Substitutions in a minibinder against a Planomicrobium DUF1871 protein

The target was a DUF1871 domain-containing protein from Planomicrobium.

Target sequence: MVNEEMNKQAGIIMEEWDPLALGGGMYSNPIIDVIEQLQLLDDPSGLAKQIQSIYQISFGIWIPLEKCVAVSYKLLALKFEAKNII

Starting binder sequence: SLKDKLREILDEKIEQLKEARDNGDSADKVKDVIYELQVEFIQQGVDINALKKLIESQQNAGEYVDKGKESLSELIKRLKEDALDLIDSLPN

A model of the two together, with the target as the first chain:
């Protein structure tokens, strides 16, 4: 129920993030992987490292970890809001 | 031309790296500048696969920064040479 809306909103966050300046629609596969990790992880540092790794595998580029941490906080805020919906 | 635009981007980023060196900025700042160079090259249509040496410089930047300003100067020089070699390898 709430996870479907969370996944939709997480996808929007990750498309808008656009860390390689590629424009919309260029991140579908890594975003799927990020959303999967968001289901499994609750800590921003761990999620950020996974985001960095996922994009490195997909593109060969190492996004600076602090940028990955910033977006991980946005994703986790969304996840914690979703868990609190009655 | 594409090559002229890439050289302008490179010159700007090299100056930013020299400023970071002179200011004693962190390894994270140096990595950010090298990352921005890569992204701006991608925006101009450079294939990500051509960026291997620039990516390696980004990953190694911490060691160069930790060893002091002269070491960081060597990283900056190598980065500039690698980027110019990349630019020169592109079709006209």
């Amino acid at each position: 129920m709430v996870n479907e809306e969370m996944n939709k909103q997480a996808g929007i966050i990750m498309e808008e993030w656009d860390p390689l300046a590629l424009g919309g629609g260029m991140y579908s596969n890594p975003i799927i992987d990020v959303i999967e990790q968001l289901q499994l992880l609750d800590d921003p540092s761990g999620l950020a490292k996974q985001i960095q790794s996922i994009y490195q595998i997909s593109f060969g580029i190492w996004i600076p970890l602090e940028k990955c941490v910033a977006v991980s906080y946005k994703l986790l805020a969304l996840k914690f809001e979703a868990k609190n919906i009655i | 031309s594409l090559k002229d635009k890439l050289r302008e981007i490179l010159d700007e980023k090299i100056e930013q790296l020299k400023e970071a060196r002179d200011n004693g900025d962190s390894a994270d700042k140096v990595k950010d500048v090298i990352y921005e160079l890569q992204v701006e090259f991608i925006q101009q249509g450079v294939d990500i696969n051509a960026l291997k040496k620039l990516i390696e410089s980004q990953q190694n930047a911490g060691e160069y920064v930790d060893k002091g300003k002269e070491s960081l100067s060597e990283l900056i020089k190598r980065l500039k040479e690698d980027a110019l070699d990349l630019i020169d390898s592109l079709p006209n």

All structures and binding outcomes described here were computed, and none was measured.

1. The predicted outcome of the binder substitutions Y35L and L51W for engagement of the target was a large loss. Binder Y35, on helix 2, had hydrogen-bonded to the backbone of target P19 and lain against target L20, I61 through P64, and K67. Binder L51, on helix 3, had only grazed target I61. The variant could not be placed reliably, perhaps because leucine lacks tyrosine's ring and hydroxyl, although the bulky tryptophan may have contributed. The starting design remained the running best.

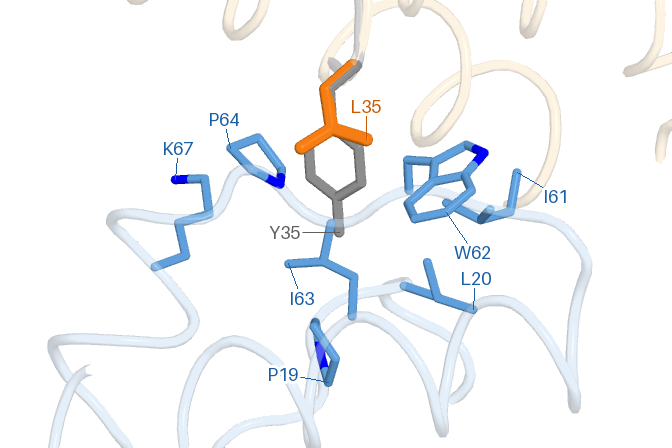
Y35L laid onto the earlier pose, with the old side chain gray, the new one orange, and target P19, L20, I61 through P64 and K67 blue. The close-ups each come from a single predicted structure, whose polar contacts are dashed; a bond that most other predictions lack is treated as absent in the text.

2. For Y35F with I42V, the computed binding verdict was strongly unfavorable, and no dependable complex emerged. Phenylalanine kept the ring but lacked the hydroxyl suited to bonding with the target's P19 backbone. Valine shortened a helix 2 residue that had brushed target L20 and L22, so the hydroxyl alone could not be blamed.

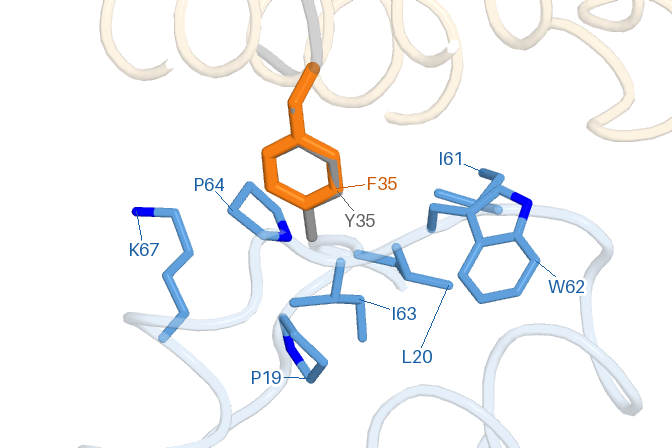
Y35F beside target P19, L20, I61 through P64 and K67.

3. With Q58H and Q59H, the binder was predicted to bind far less avidly. On its helix 3, Q58 had hydrogen-bonded to the backbone of target W62, and Q59 had rested against that tryptophan. The variant's position was uncertain; the more rigid histidines may have been unable to reproduce these contacts.

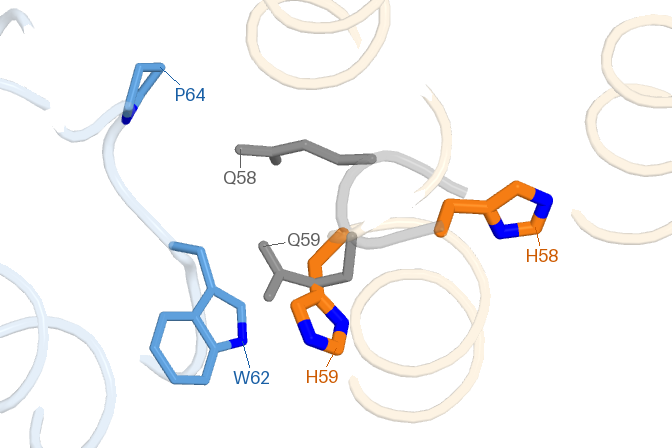
Q58H and Q59H near target W62 and P64.

4. In the V39E and Q59R variant, modelled recognition of the target was much poorer, with no well-defined binding mode. Binder V39, on helix 2, had touched target L20, a nonpolar neighbor unlikely to compensate for burying a carboxylate. Arginine also added length and charge beside target W62.

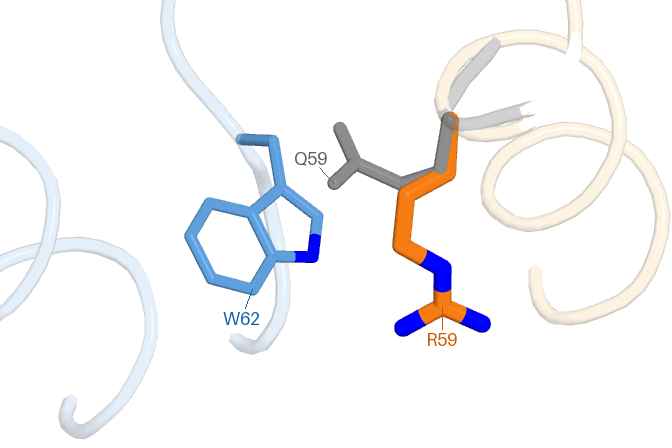
Q59R laid onto the earlier pose, beside target W62.

5. With Y35L and I55M in place, predicted engagement was far worse than with the running best. Besides losing the tyrosine, the binder exchanged a branched helix 3 residue lying against target I61 for flexible methionine. Neither Y35L variant yielded a trustworthy pose, which pointed to their shared substitution without isolating it.

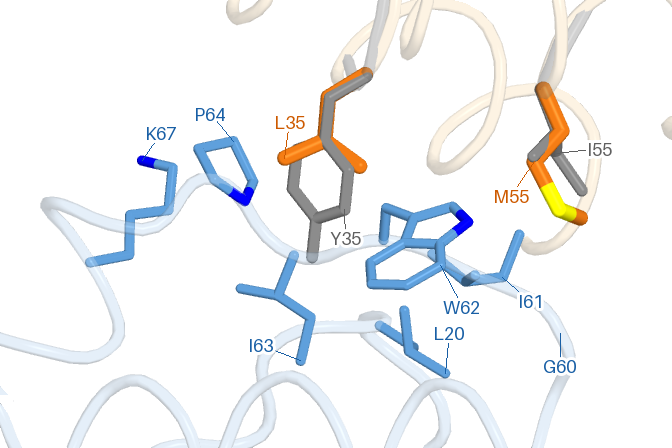
Y35L and I55M laid onto the earlier pose, with target L20, G60 through P64 and K67.

6. The computed outcome of D28R and I42W was a large loss of engagement. Binder D28, on helix 2, had sat near the like-charged target E66, so arginine might have relieved repulsion, yet no reliable complex formed in the model. Tryptophan may have been too large for the space beside target L20 and L22.

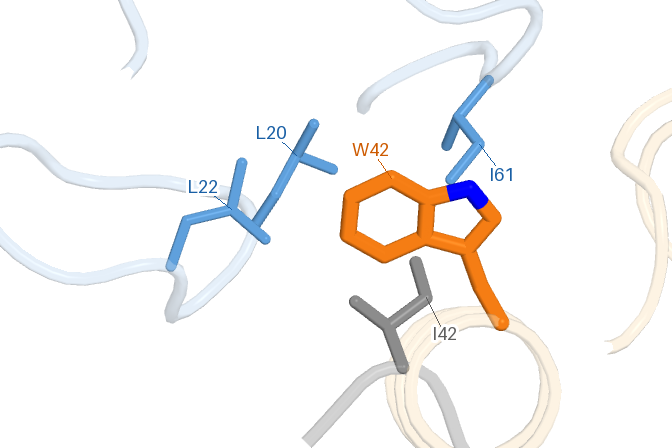
I42W with target L20, L22 and I61.

7. For L79F with P91D, the predicted binding verdict was strongly favorable. Neither binder position, 79 in helix 4 or 91 in a loop, contacted the target consistently before or after. Elsewhere, binder D28 and K31 settled against target W62, while binder D32 gained a hydrogen bond to it and no longer lay near target E66. Binder Y35 lost contact with target I61 and W62. An indirect adjustment of the helices was plausible, but the contacts did not reveal how either substitution acted. Both were carried forward.

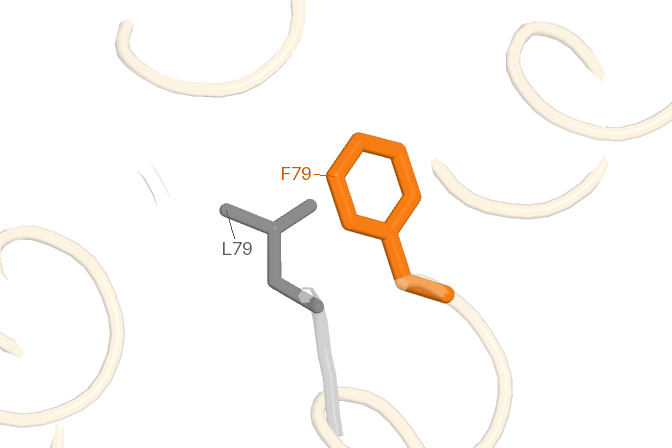
L79F, with no target residue close enough to be drawn.

8. With D32T and I48G, the binder was expected to bind far less avidly than the new running best, and its placement was unresolved. Binder D32 had hydrogen-bonded to target W62 and touched target P64, while I48, on helix 3, had nestled against target L22, F59 and I61. Glycine removed that hydrophobic side chain and may also have loosened the helix.

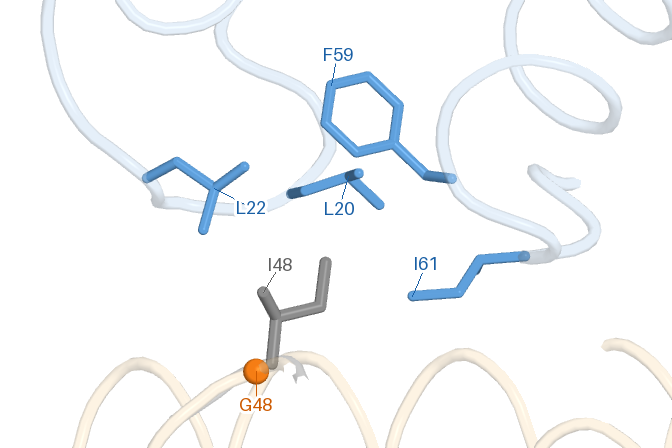
I48G laid onto the earlier pose, with target L20, L22, F59 and I61.

9. In the D28E and Y35E variant, predicted recognition was much poorer. Binder D28 had leaned on target W62, and Y35 had bridged the target's P19 backbone and its I63, P64 and K67. No convincing pose remained. Despite the nearby lysine, glutamate was probably a poor replacement for a ring on this largely nonpolar surface.

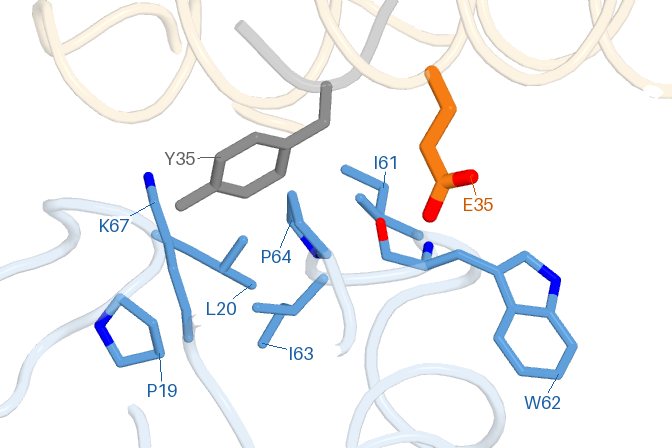
Y35E among target P19, L20, I61 through P64 and K67.

10. With K31G and Y35W in place, modelled engagement was far worse than with the running best, and the complex was ill-defined. Glycine removed the binder's helix 2 lysine from its contact with target W62. Tryptophan kept position 35 aromatic, but its larger ring and differently placed donor may not have suited the tyrosine's site.

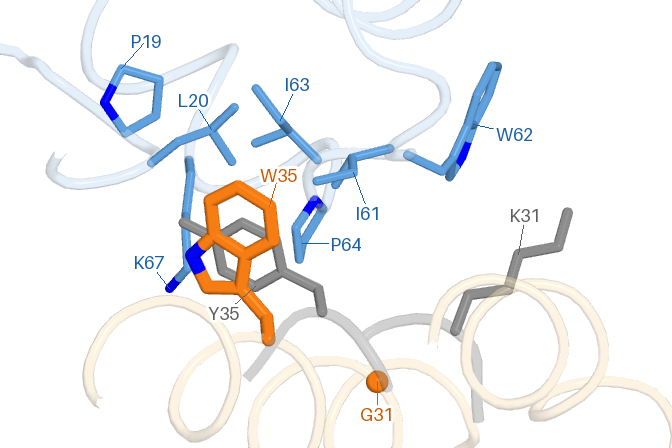
K31G and Y35W with target P19, L20, I61 through P64 and K67.

11. The predicted outcome of K31Y and D32Q for engagement was a large loss. Binder Y31 still lay against target W62 and Q32 against target P64, but the hydrogen bond from position 32 to W62 disappeared. Binder D28 also left W62, and binder Q59 lost a hydrogen bond to the target's G60 backbone. Preserving packing at the substituted positions thus appeared insufficient.

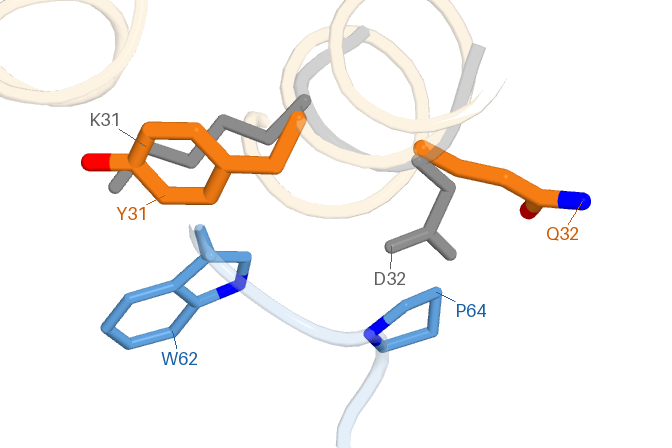
K31Y and D32Q beside target W62 and P64.

12. For K31L with Y35S, the computed binding verdict was strongly unfavorable, and the binder had no dependable placement. Serine retained a hydroxyl but was probably too short to reach the target's P19 backbone or cover its I63, P64 and K67. Leucine put a shorter, branched chain where lysine had met target W62.

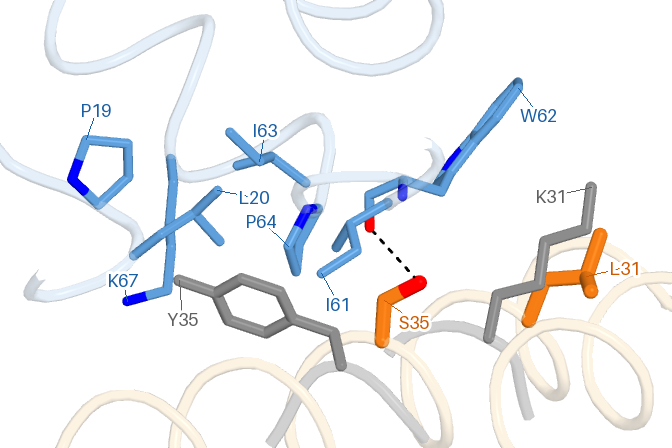
K31L and Y35S with target P19, L20, I61 through P64 and K67.

13. With Q43K and G62D, the binder was predicted to bind more avidly. Its K43, on helix 2, touched target A21 as glutamine had, and binder I42 gained a contact with the same alanine. Binder position 62 made no lasting target contact in either form, although replacing glycine may have steadied helix 3. The contributions could not be separated, and both substitutions joined the running best.

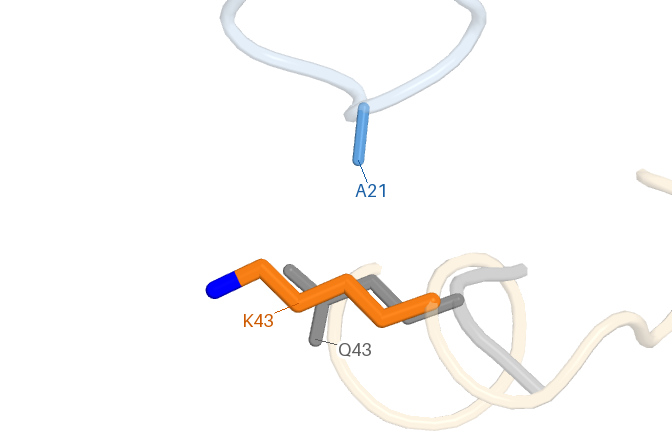
Q43K beside target A21.

14. In the I55K and Q59N variant, predicted recognition was about unchanged. Binder K55 preserved isoleucine's contacts with target G60 and I61, presumably through its aliphatic stem, and added a hydrogen bond to the target's F59 backbone. Binder N59 bonded to target Q56 instead of the G60 backbone. Binder I48 gained contact with target F59, but the bond from binder D32 to target W62 gave way to packing, and binder Y35 and I42 lost target L20 and A21, respectively. These changes may have cancelled out, and neither substitution was kept.

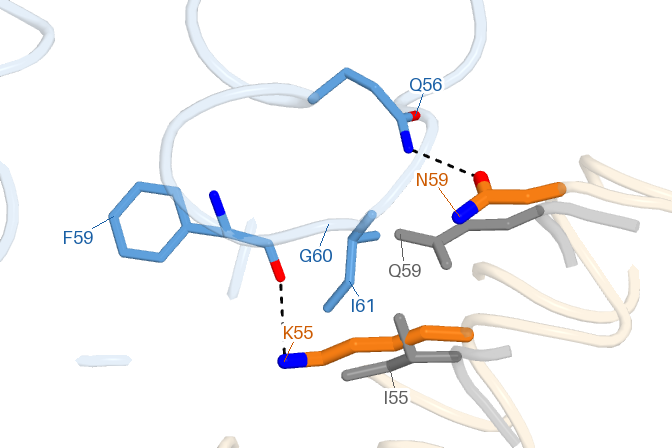
I55K and Q59N with target Q56, F59, G60 and I61.

15. With D28L and Q58R in place, computed engagement was far worse than with the running best. Both original binder residues had touched target W62, with Q58 also bonding to its backbone, whereas neither replacement kept a stable target contact. Binder D32 lost its hydrogen bond, and contacts with target L20 and A21 lapsed. A new contact between binder I48 and target F59 evidently did not compensate.

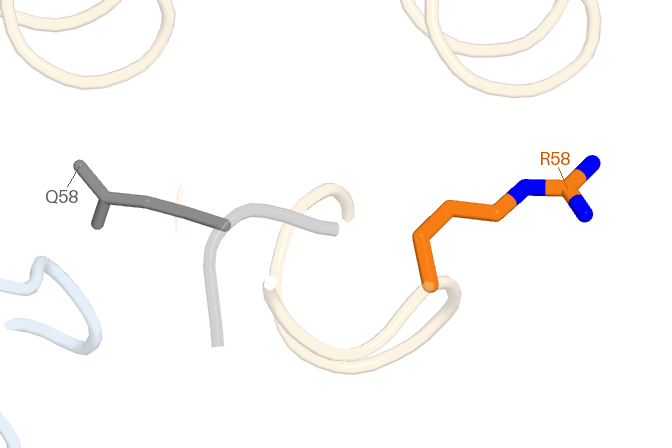
Q58R with the old binder laid onto the new pose, and no target residue close enough to be drawn.

16. The modelled outcome of K31Q and I42L for engagement was a large loss. Binder Q31 did not retain lysine's contact with target W62, and L42 kept target L22 but not A21. Binder I48 again gained target F59, while Y35 lost target L20. The binder's D28 contact and D32 hydrogen bond with W62 also vanished, suggesting that the residues around this tryptophan depended on one another.

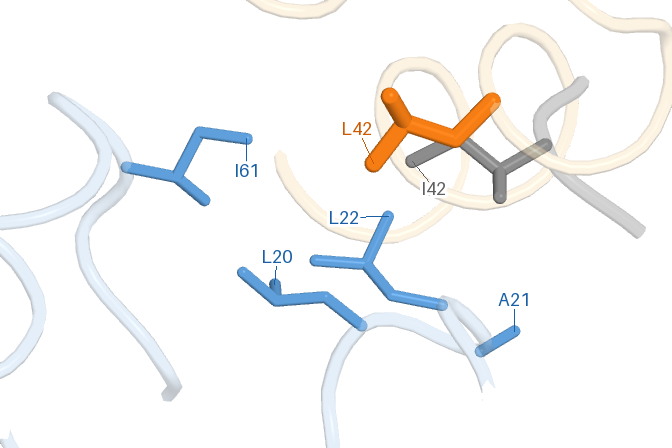
I42L with target L20, A21, L22 and I61.

17. For Y35N with Q58R, the predicted binding verdict was strongly unfavorable, with no credible pose. Both original binder residues had hydrogen-bonded to the target backbone, Y35 at P19 and Q58 at W62. Asparagine and arginine can also donate hydrogen bonds, but their lengths probably did not suit those sites.

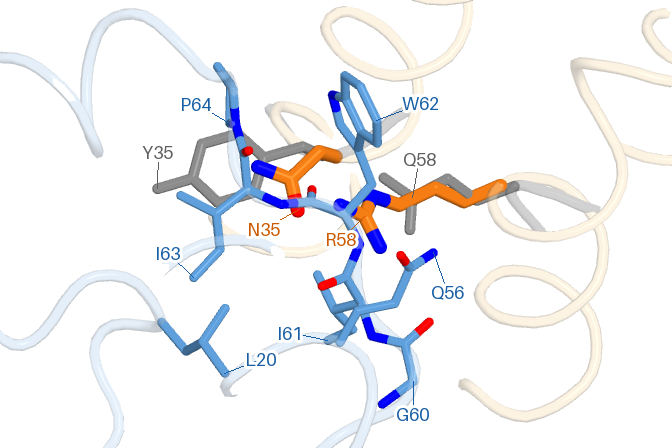
Y35N and Q58R laid onto the earlier pose, with target L20, Q56 and G60 through P64.

18. With D28E and Q38D, the binder was expected to bind less avidly. Its E28 kept aspartate's charge but not the contact with target W62. On the same helix, binder Q38 had rested against target I61, which the shorter, charged D38 scarcely reached. The other contacts persisted, which may explain why the loss was not larger.

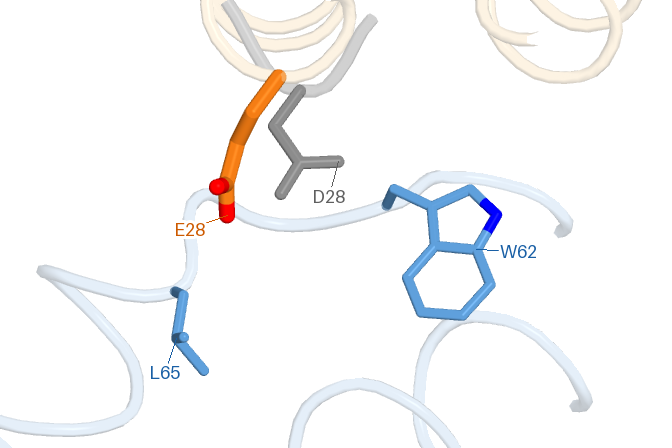
D28E near target W62 and L65.

19. In the D32V and Y35D variant, computed recognition was much poorer, and the binding mode was uncertain. Valine's side chain could not hydrogen-bond to target W62. Aspartate put a small, charged group where the binder's tyrosine had covered target L20, I63, P64 and K67, probably sacrificing both packing and the bond to target P19.

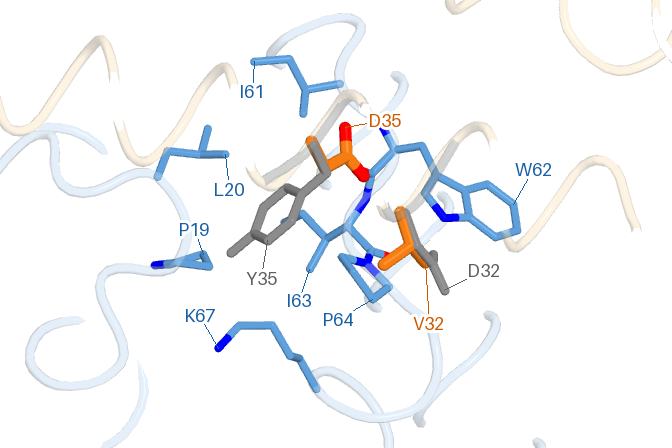
D32V and Y35D laid onto the earlier pose, with target P19, L20, I61 through P64 and K67.

The best design overall was variant 13, carrying Q43K, G62D, L79F and P91D. It was predicted to bind far better than the starting design, and its interface was modelled with confidence.

Final binder sequence: SLKDKLREILDEKIEQLKEARDNGDSADKVKDVIYELQVEFIKQGVDINALKKLIESQQNADEYVDKGKESLSELIKRFKEDALDLIDSLDN

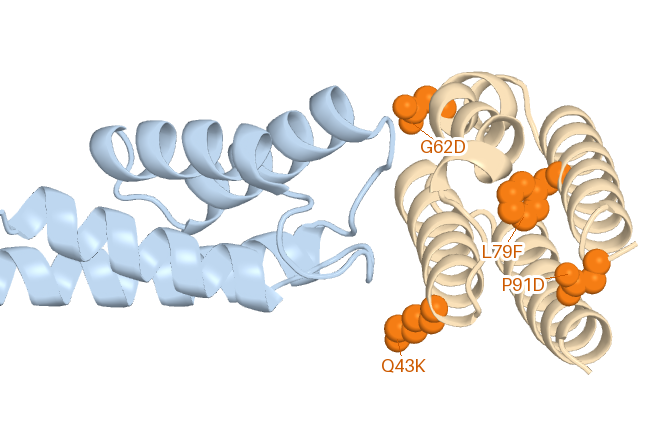
The whole final complex, with the target pale blue, the binder pale orange and the side chains that differ from the start as orange spheres.

The predictions favored a binder whose helices 2 and 3 covered two largely nonpolar target loops, P19 to L22 and G60 to P64, and hydrogen-bonded to their backbones. Tyrosine was preferred at binder position 35, supplying both a ring and a bond to target P19. Around target W62, the preferred binder residues were a short aspartate at 28, a long lysine at 31, and hydrogen-bonding aspartate and glutamine at 32 and 58. Isoleucines at binder positions 42 and 48 suited target A21, L22 and I61, supported by binder Q38 and K43. Binder positions 55 and 59 tolerated lysine and asparagine together, which preserved packing and offered alternative hydrogen bonds.

The predictions disfavored variants that replaced binder Y35, disturbed the residues around target W62, put glycine at helical contact positions, or set acidic side chains against target L20 or I61. Because substitutions came in pairs, these individual preferences remained inferences. Three of the four retained substitutions made no steady target contact, suggesting that predicted binding benefited from keeping the central contact residues and adjusting the scaffold around them.